Client: The target is a ParB/Sulfiredoxin domain-containing protein from Erysipelotrichales: MRIIKVDISQINYQYRDYDQNLYDSVMRIGFSFPIQLIIKDNKYLCLDGHKRLSVLQDILEKNPQYKRGSQVYVLIKNNDNIRSNDCWRGRNSH

The starting nanobody, numbered sequentially rather than by an antibody scheme, is: QVQLVESGGGLVQAGGSLRLSCAASGSNIENMTAGWYRQAPGKQRELVAAIRNRGGTEYADSVKGRFTLSRDNAKNTVYLQMNSLKPEDTAVYYCNVKLGGSYWGQGTQVTVSS

The predicted pose of the binder on its target:
């Protein structure tokens, strides 16, 4: 597993509602840890980070001059690294 | 990489209709601002219609009420239904999608004859 930088436009995620505290945190300090993805059928599918990506989506829509830009750090997991507790606990399956 | 393929352009008489399609690959257009621009010969490219990722749809004043922008997320495709076409609508129409970066199609010609 490695961390790389990927443009949000290349990531398949589901929009999720979020509270203002998360919006403010992302606006000020960005993401505290990488978005988790898998690769399936040559696509990046989001496992962990739907809400943070949803915040970034809205930030970029309102302020195209956002200083942190549209690229995010991602951790690419393979299918063998996807644990049942990631899906069972519902973290990022929202 | 994001790729956009436009189709549906052509020649039509004034008062007629055309439907433009823009099929996207390499991205999830549901999360992007998507729309259409046009450029007539000797003029600058102008916005025709755009649908925001979490907002309403915007139309240029000159096309409002005649053109309808829609998005089919299952097909990853944006459509522009153009009704009551006028000779002034003659232009190359370009599909555009944005989220951070901006991506453009190659354009499709629309010609409206009197």
């Amino acid at each position: 597993m490695r961390i790389i930088k990927v443009d949000i436009s290349q990531i398949n995620y589901q929009y999720r509602d979020y509270d203002q505290n998360l919006y403010d945190s992302v606006m000020r300090i960005g993401f505290s840890f990488p978005i988790q993805l898998i690769i399936k059928d040559n696509k990046y599918l989001c496992l962990d980070g739907h809400k943070r990506l949803s915040v970034l989506q809205d930030i970029l829509e309102k302020n195209p001059q956002y200083k942190r830009g549209s690229q995010v750090y991602v951790l690419i997991k393979n299918n063998d690294n996807i644990r049942s507790n990631d899906c069972w606990r519902g973290r990022n399956s929202h | 990489q994001v790729q956009l393929v436009e189709s549906g352009g052509g020649l039509v008489q004034a008062g007629g209709s055309l439907r433009l399609s823009c099929a996207a690959s390499g991205s999830n257009i549901e999360n992007m601002t998507a729309g259409w621009y046009r450029q007539a010969p000797g003029k600058q490219r102008e916005l025709v219609a755009a649908i925001r990722n979490r907002g309403g749809t915007e139309y240029a004043d000159s096309v409002k009420g005649r053109f309808t922008l829609s998005r089919d997320n299952a097909k990853n495709t944006v459509y522009l239904q153009m009704n009551s076409l006028k000779p002034e609508d003659t232009a190359v129409y370009y599909c555009n999608v944005k989220l951070g970066g901006s991506y453009w199609g190659q354009g499709t010609q629309v010609t409206v004859s009197s």

How does it sit?

Consultant: All the structures and outcomes here are computed, not measured. In CDR1, the binder's Asn31 rests on the target's Tyr13, and Thr33 hydrogen-bonds to the target's helical Glu61. In CDR2, Arg52 forms a salt bridge with Glu61, Asn53 lies against Gln57 and Glu61, and Arg54 hydrogen-bonds to Tyr15. In CDR3, Leu99 meets the target's Ile8, Gln57 and Leu60, while Tyr103 hydrogen-bonds to Ser9.

Client: Would S27A/N28F/N31H/G100A raise or lower binding?

Consultant: Raise it, the predictions say. The binder's Asn28 only grazed the target, whereas Phe28 lies against Gln10, Ile11, Asn12 and Lys43 and makes a backbone hydrogen bond with Ser9. His31 keeps the Tyr13 contact and adds hydrogen bonds to its backbone and to Gln57. Ala27 settles on Ser9, and Ala100 on Leu60, though Thr33 loses its bond to Glu61. The rings plausibly cover more surface, but the four mutations share the credit. This becomes the best design so far.

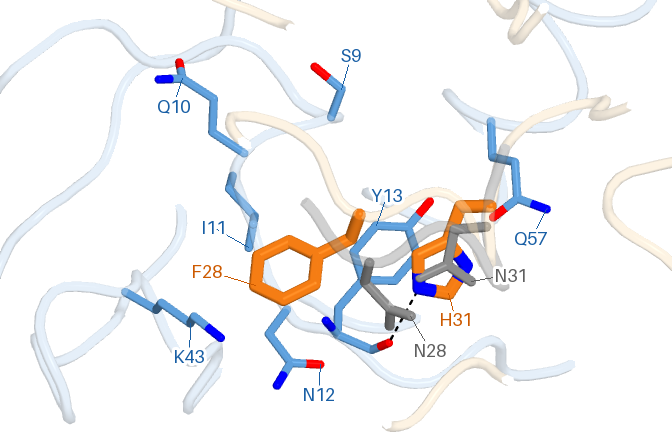
N28F and N31H near Ser9 to Tyr13, Lys43 and Gln57, with old side chains gray, new ones orange and target residues blue. These views use one predicted model apiece and draw its polar contacts as dashes; the text goes by what most predictions agree on, which may be fewer bonds.

Client: What does H31N do to that design?

Consultant: It greatly impairs predicted binding. His31 linked the target's Tyr13 and Gln57, and with asparagine no reliable pose emerges. The smaller amide may bridge them less well.

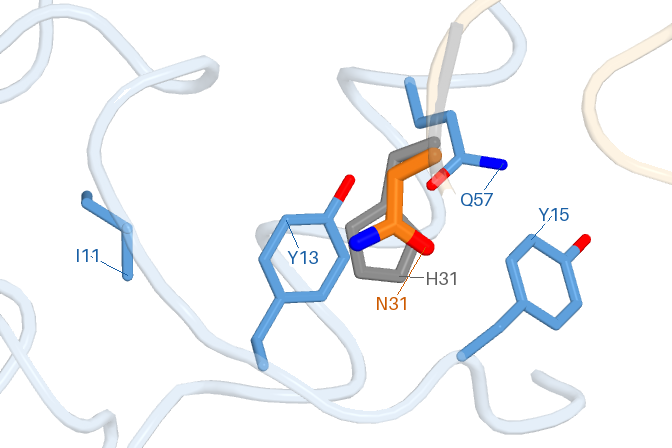
H31N beside the target's Tyr13, Tyr15 and Gln57.

Client: How does H31R affect the bound state?

Consultant: The modelled complex is strongly destabilised, with no trustworthy pose. Arginine also donates hydrogen bonds, but it is long, flexible and charged, so I infer that the site prefers histidine's compact ring.

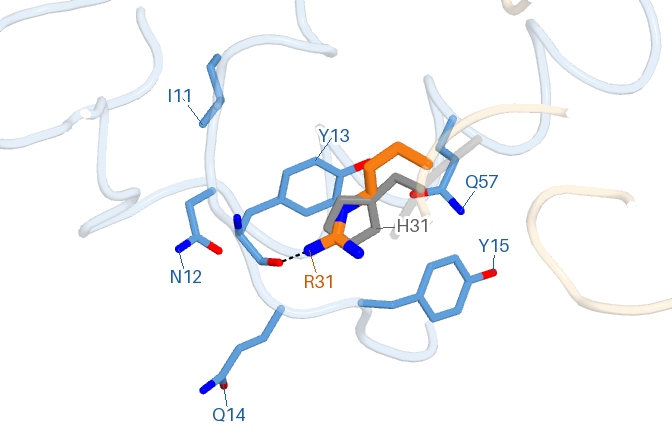
H31R beside the target's Tyr13, Tyr15 and Gln57.

Client: Is R52S/K98Q a better binder, worse, or equivalent?

Consultant: Worse, as predicted. The binder's Ser52 hardly reaches Glu61, where arginine made a salt bridge, and Leu99 loses touch with Glu61 too. Neither lysine nor glutamine at 98 holds a steady contact. The lost charge pair is a plausible cause, though it isn't isolated.

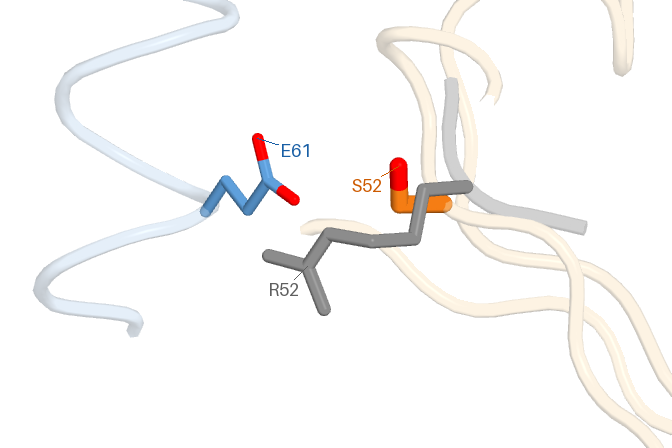
R52S beside the target's Glu61.

Client: Is A27S/F28N/H31N/N53H likely to hurt?

Consultant: Yes, it is expected to hurt badly. No dependable pose remains. This mutant undoes the CDR1 changes facing the target's Ser9 to Tyr13 and replaces Asn53, which bonded to Glu61. H31N alone was already very damaging, so His53 can't be judged.

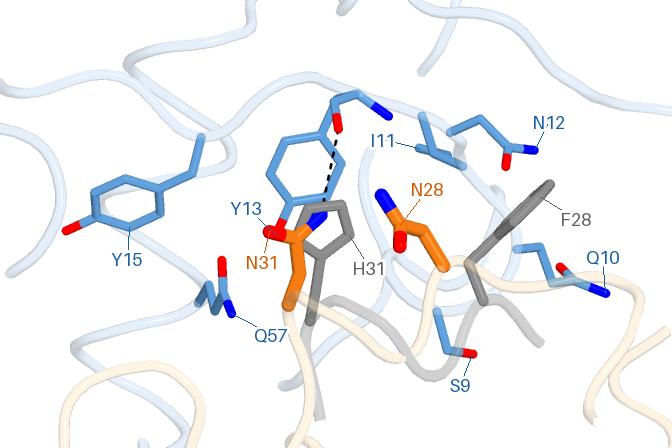
F28N and H31N along the target's Ser9 to Tyr13 and Gln57.

Client: If E30S/N53T were the only difference, would binding stay the same?

Consultant: No, it is predicted to increase. Like asparagine, the binder's Thr53 touches Gln57 and hydrogen-bonds to Glu61, but it also presses against Glu61 and adds a bond through its own backbone. Thr33 regains its Glu61 bond, and Met32 meets Ser9. Short, branched threonine may seat the loop better. Position 30 has no steady contact either way, yet removing its charge could matter. This is now the best design so far.

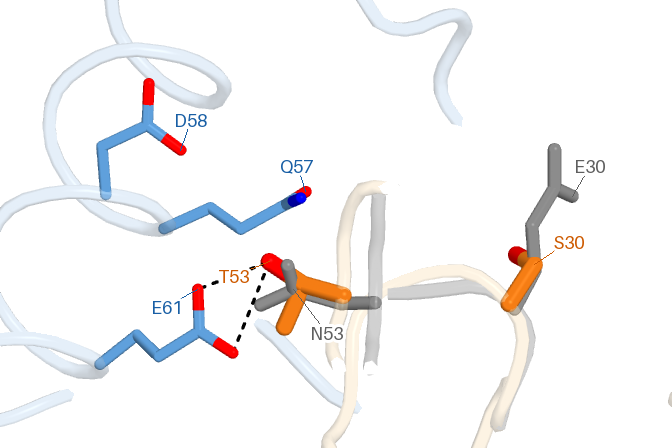
N53T and E30S, with the target's Gln57, Asp58 and Glu61.

Client: Would T33S/R52N/R54G/L99G raise or lower binding?

Consultant: Lower it sharply, according to the prediction, which finds no credible pose. The binder's Thr33, Arg52 and Leu99 all engaged Glu61, Leu99 also covered Leu60, and Arg54 rested on Tyr15. Shrinking all four probably removes too much interface, and the glycines may loosen the loops.

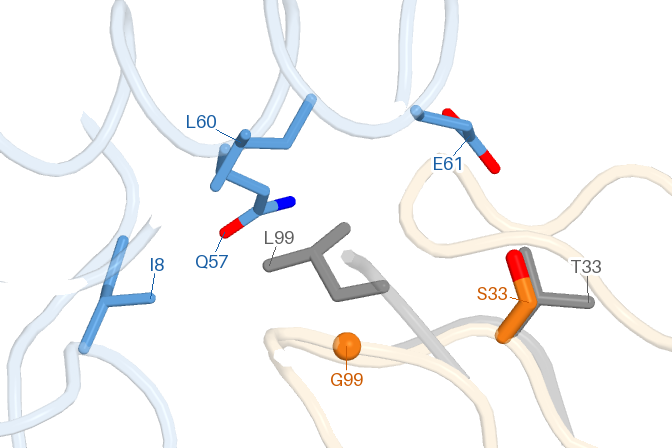
L99G and T33S laid onto the earlier design's pose, near the target's Leu60 and Glu61.

Client: What does F28N/H31N/T53N/A100G do?

Consultant: It severely impairs computed binding. The binder's Asn28 keeps the Ser9 backbone bond and bonds to Asn12, but loses the ring's broad contact. Asn31 drops the Tyr13 backbone bond, Asn53 holds Glu61 less closely, and Gly100 merely brushes Leu60. Several hydrogen bonds survive, which suggests that they need close packing around them.

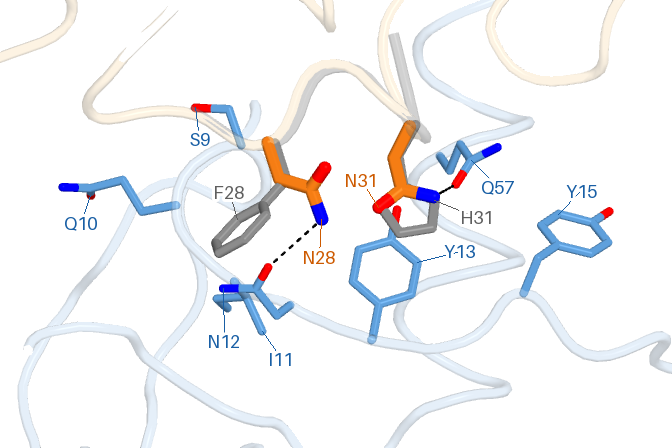
F28N and H31N near the target's Ser9, Asn12, Tyr13 and Gln57.

Client: How does A27M/T33I/R54S/L99I affect the bound state?

Consultant: It is heavily destabilised in the model. The binder's Met27 still touches Ser9, but Ile33 meets Glu61 without a hydroxyl to bond with it, and Ser54 falls short of Tyr15. Ile99 keeps Leu60 and trades Glu61 for Ile8. A greasy group beside a carboxylate is probably unfavorable, though blame can't be divided.

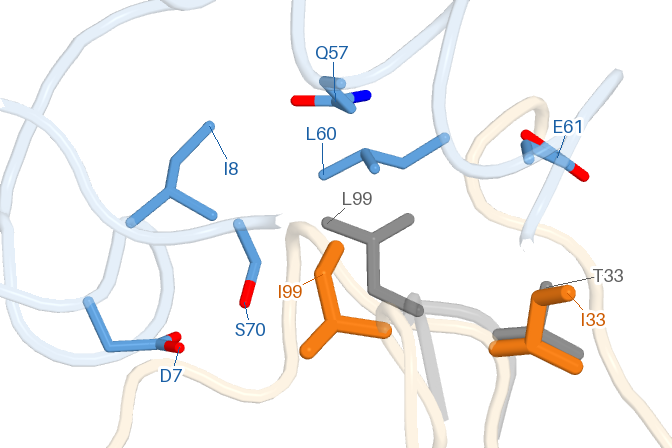
L99I and T33I near the target's Ile8, Leu60 and Glu61.

Client: Is F28Y/L99I better, worse, or equivalent?

Consultant: A worse binder, by prediction. Tyr28 keeps most of phenylalanine's contacts but loses the target's Lys43, and Ile99 again shifts from Glu61 to Ile8. Either the added hydroxyl or isoleucine's earlier branching could spoil the fit.

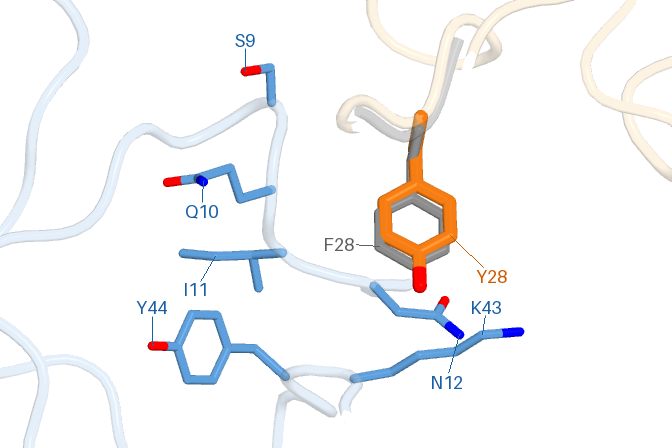
F28Y beside the target's Ser9 to Asn12 and Lys43.

Client: Is G101Y likely to hurt?

Consultant: No, it is expected to help. The binder's Gly101 had no steady contact, and tyrosine only skims the target's Asp7 and Ser70, so contacts hardly explain the gain. Replacing glycine may stiffen CDR3. This mutant becomes the best design so far.

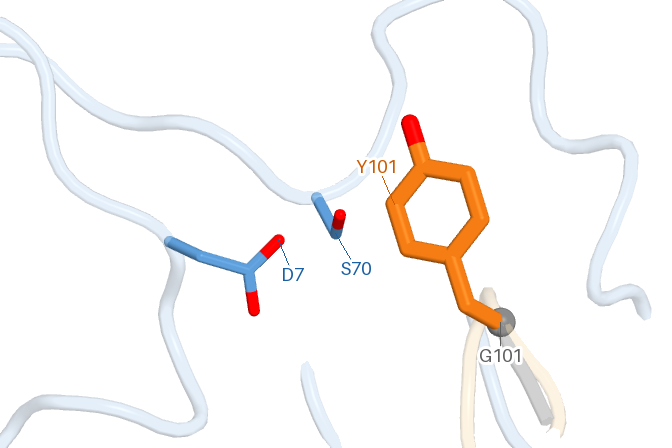
G101Y near the target's Asp7 and Ser70.

Client: With G26T/L99W/A100Y/Y101V, would binding stay the same?

Consultant: No, predicted binding falls steeply. The binder's Trp99 and Tyr100 spread beyond Leu60 onto Ile8 and bond to the Gln57 backbone and Asp7, respectively. Thr26 reaches Asn12, while Val101 has no steady partner. But the pose shifts, pulling Ala27 and Phe28 off Ser9. The bulk in CDR3 may gain its contacts at the expense of CDR1.

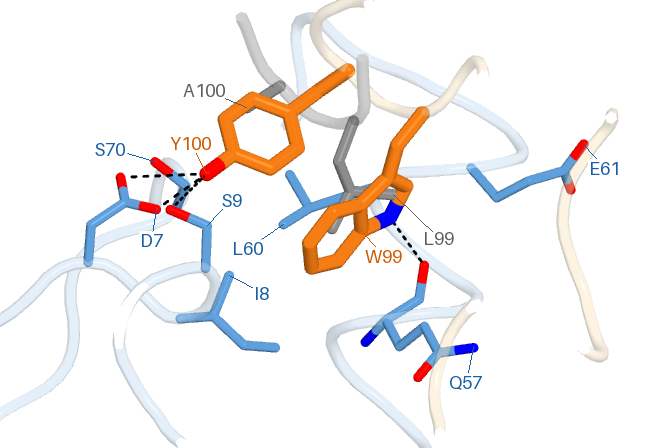
L99W and A100Y near the target's Asp7, Ile8, Gln57 and Leu60.

Client: Would G26A/F28L/R52K/L99Q raise or lower binding?

Consultant: Lower it greatly, in the prediction. Of phenylalanine's partners, the binder's Leu28 retains only Asn12, and polar Gln99 no longer sits firmly on Leu60. His31 loses its Gln57 bond, and Ala100 leaves Leu60. Ala26 stays peripheral, and Lys52 rests on Glu61, which Arg52 by now only grazes. Being hydrophobic may not be enough at 28.

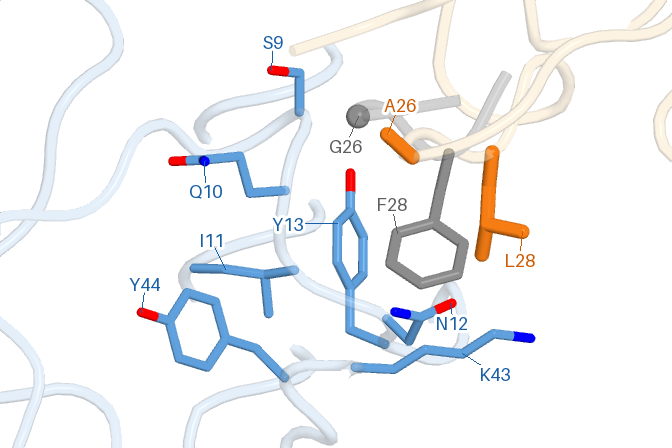
F28L and G26A near the target's Ser9 to Asn12 and Lys43.

Client: What does H31N do on the best design so far?

Consultant: It impairs predicted binding, though less severely than before. The binder's Asn31 still touches Tyr13 and Gln57 and keeps the Tyr13 backbone bond, but loses the bond to Gln57. The intervening mutations may cushion the loss.

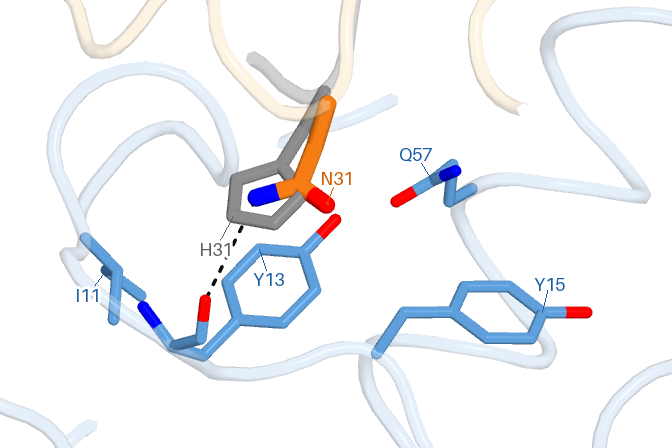
H31N beside the target's Tyr13, Tyr15 and Gln57.

Client: How does R54W affect the bound state?

Consultant: The computed complex is destabilised. The binder's Arg54 lay against Tyr15 and hydrogen-bonded to it, whereas tryptophan leaves Tyr15 and just brushes Glu61. The Thr33 bond to Glu61 and a Thr53 bond to Gln57 also disappear. A rigid ring apparently can't replace arginine's reach and polar tip.

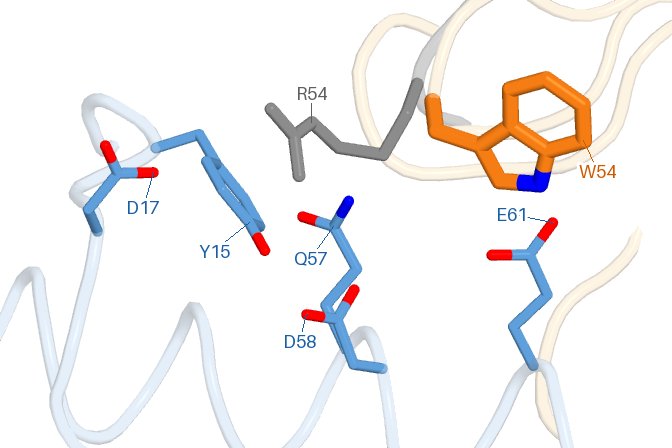
R54W near the target's Tyr15, Gln57 and Glu61.

Client: Is G26D/L99P better, worse, or equivalent?

Consultant: A far worse predicted binder, with no reliable pose. Proline removes the leucine that covered the target's Leu60 and Glu61 and may distort CDR3. Aspartate adds charge where glycine only skimmed Gln10. Either could be responsible.

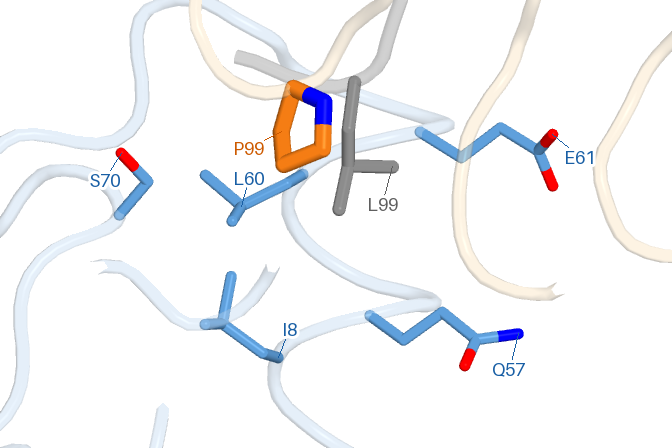
L99P near the target's Ile8, Leu60 and Glu61.

Client: Is R54L/L99F/A100T/Y101K likely to hurt?

Consultant: Yes, it is expected to hurt greatly, and no convincing pose forms. The binder's Leu54 lacks arginine's polar tip for Tyr15, Phe99 and Thr100 may crowd Leu60, and Lys101 replaces the helpful tyrosine. Without a pose, these remain inferences.

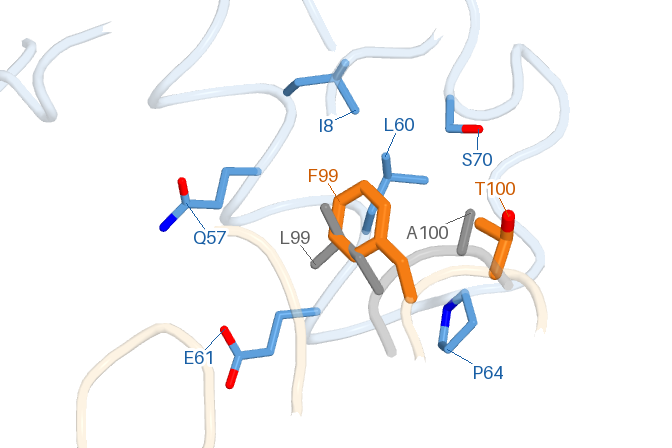
L99F and A100T near the target's Ile8, Leu60 and Glu61.

Client: Which design comes out best overall?

Consultant: The one carrying S27A/N28F/E30S/N31H/N53T/G100A/G101Y, which has a confidently modelled interface and is predicted to bind far better than the start: QVQLVESGGGLVQAGGSLRLSCAASGAFISHMTAGWYRQAPGKQRELVAAIRTRGGTEYADSVKGRFTLSRDNAKNTVYLQMNSLKPEDTAVYYCNVKLAYSYWGQGTQVTVSS

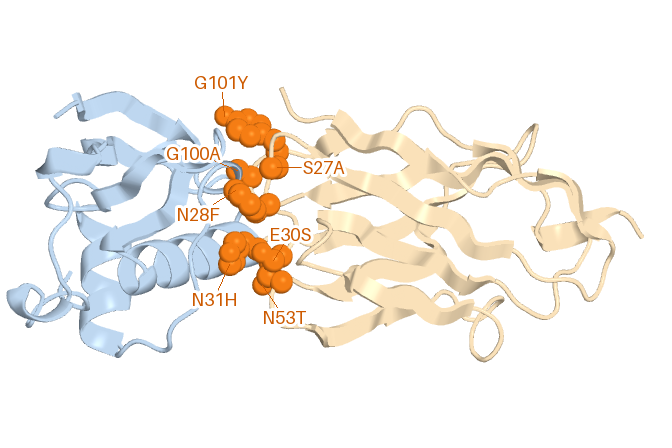
The whole final complex, with the target pale blue, the binder pale orange and side chains that differ from the start as orange spheres.

Client: So what does this target want from a binder?

Consultant: The predictions favor a CDR1 fitted along the target's Ser9 to Tyr13, with Ala27 and Met32 on Ser9, a phenylalanine ring at 28, and histidine at 31 bridging Tyr13 and Gln57. Around the target's Glu61 they favor small hydrogen-bond donors, Thr33 and Thr53, with Arg52 nearby. Tyr15 suits the long, polar Arg54, and Leu60 suits the modest hydrophobes Leu99 and Ala100. Tyrosine beats glycine at 101 despite little contact.

Single mutations support the choices at 31, 54 and 101, while the rest are inferred from combinations. The predictions argue against replacing His31 or Arg54, giving up the ring at 28, stripping polar partners from Glu61, and making position 99 tiny, polar or bulky, especially if that dislodges CDR1.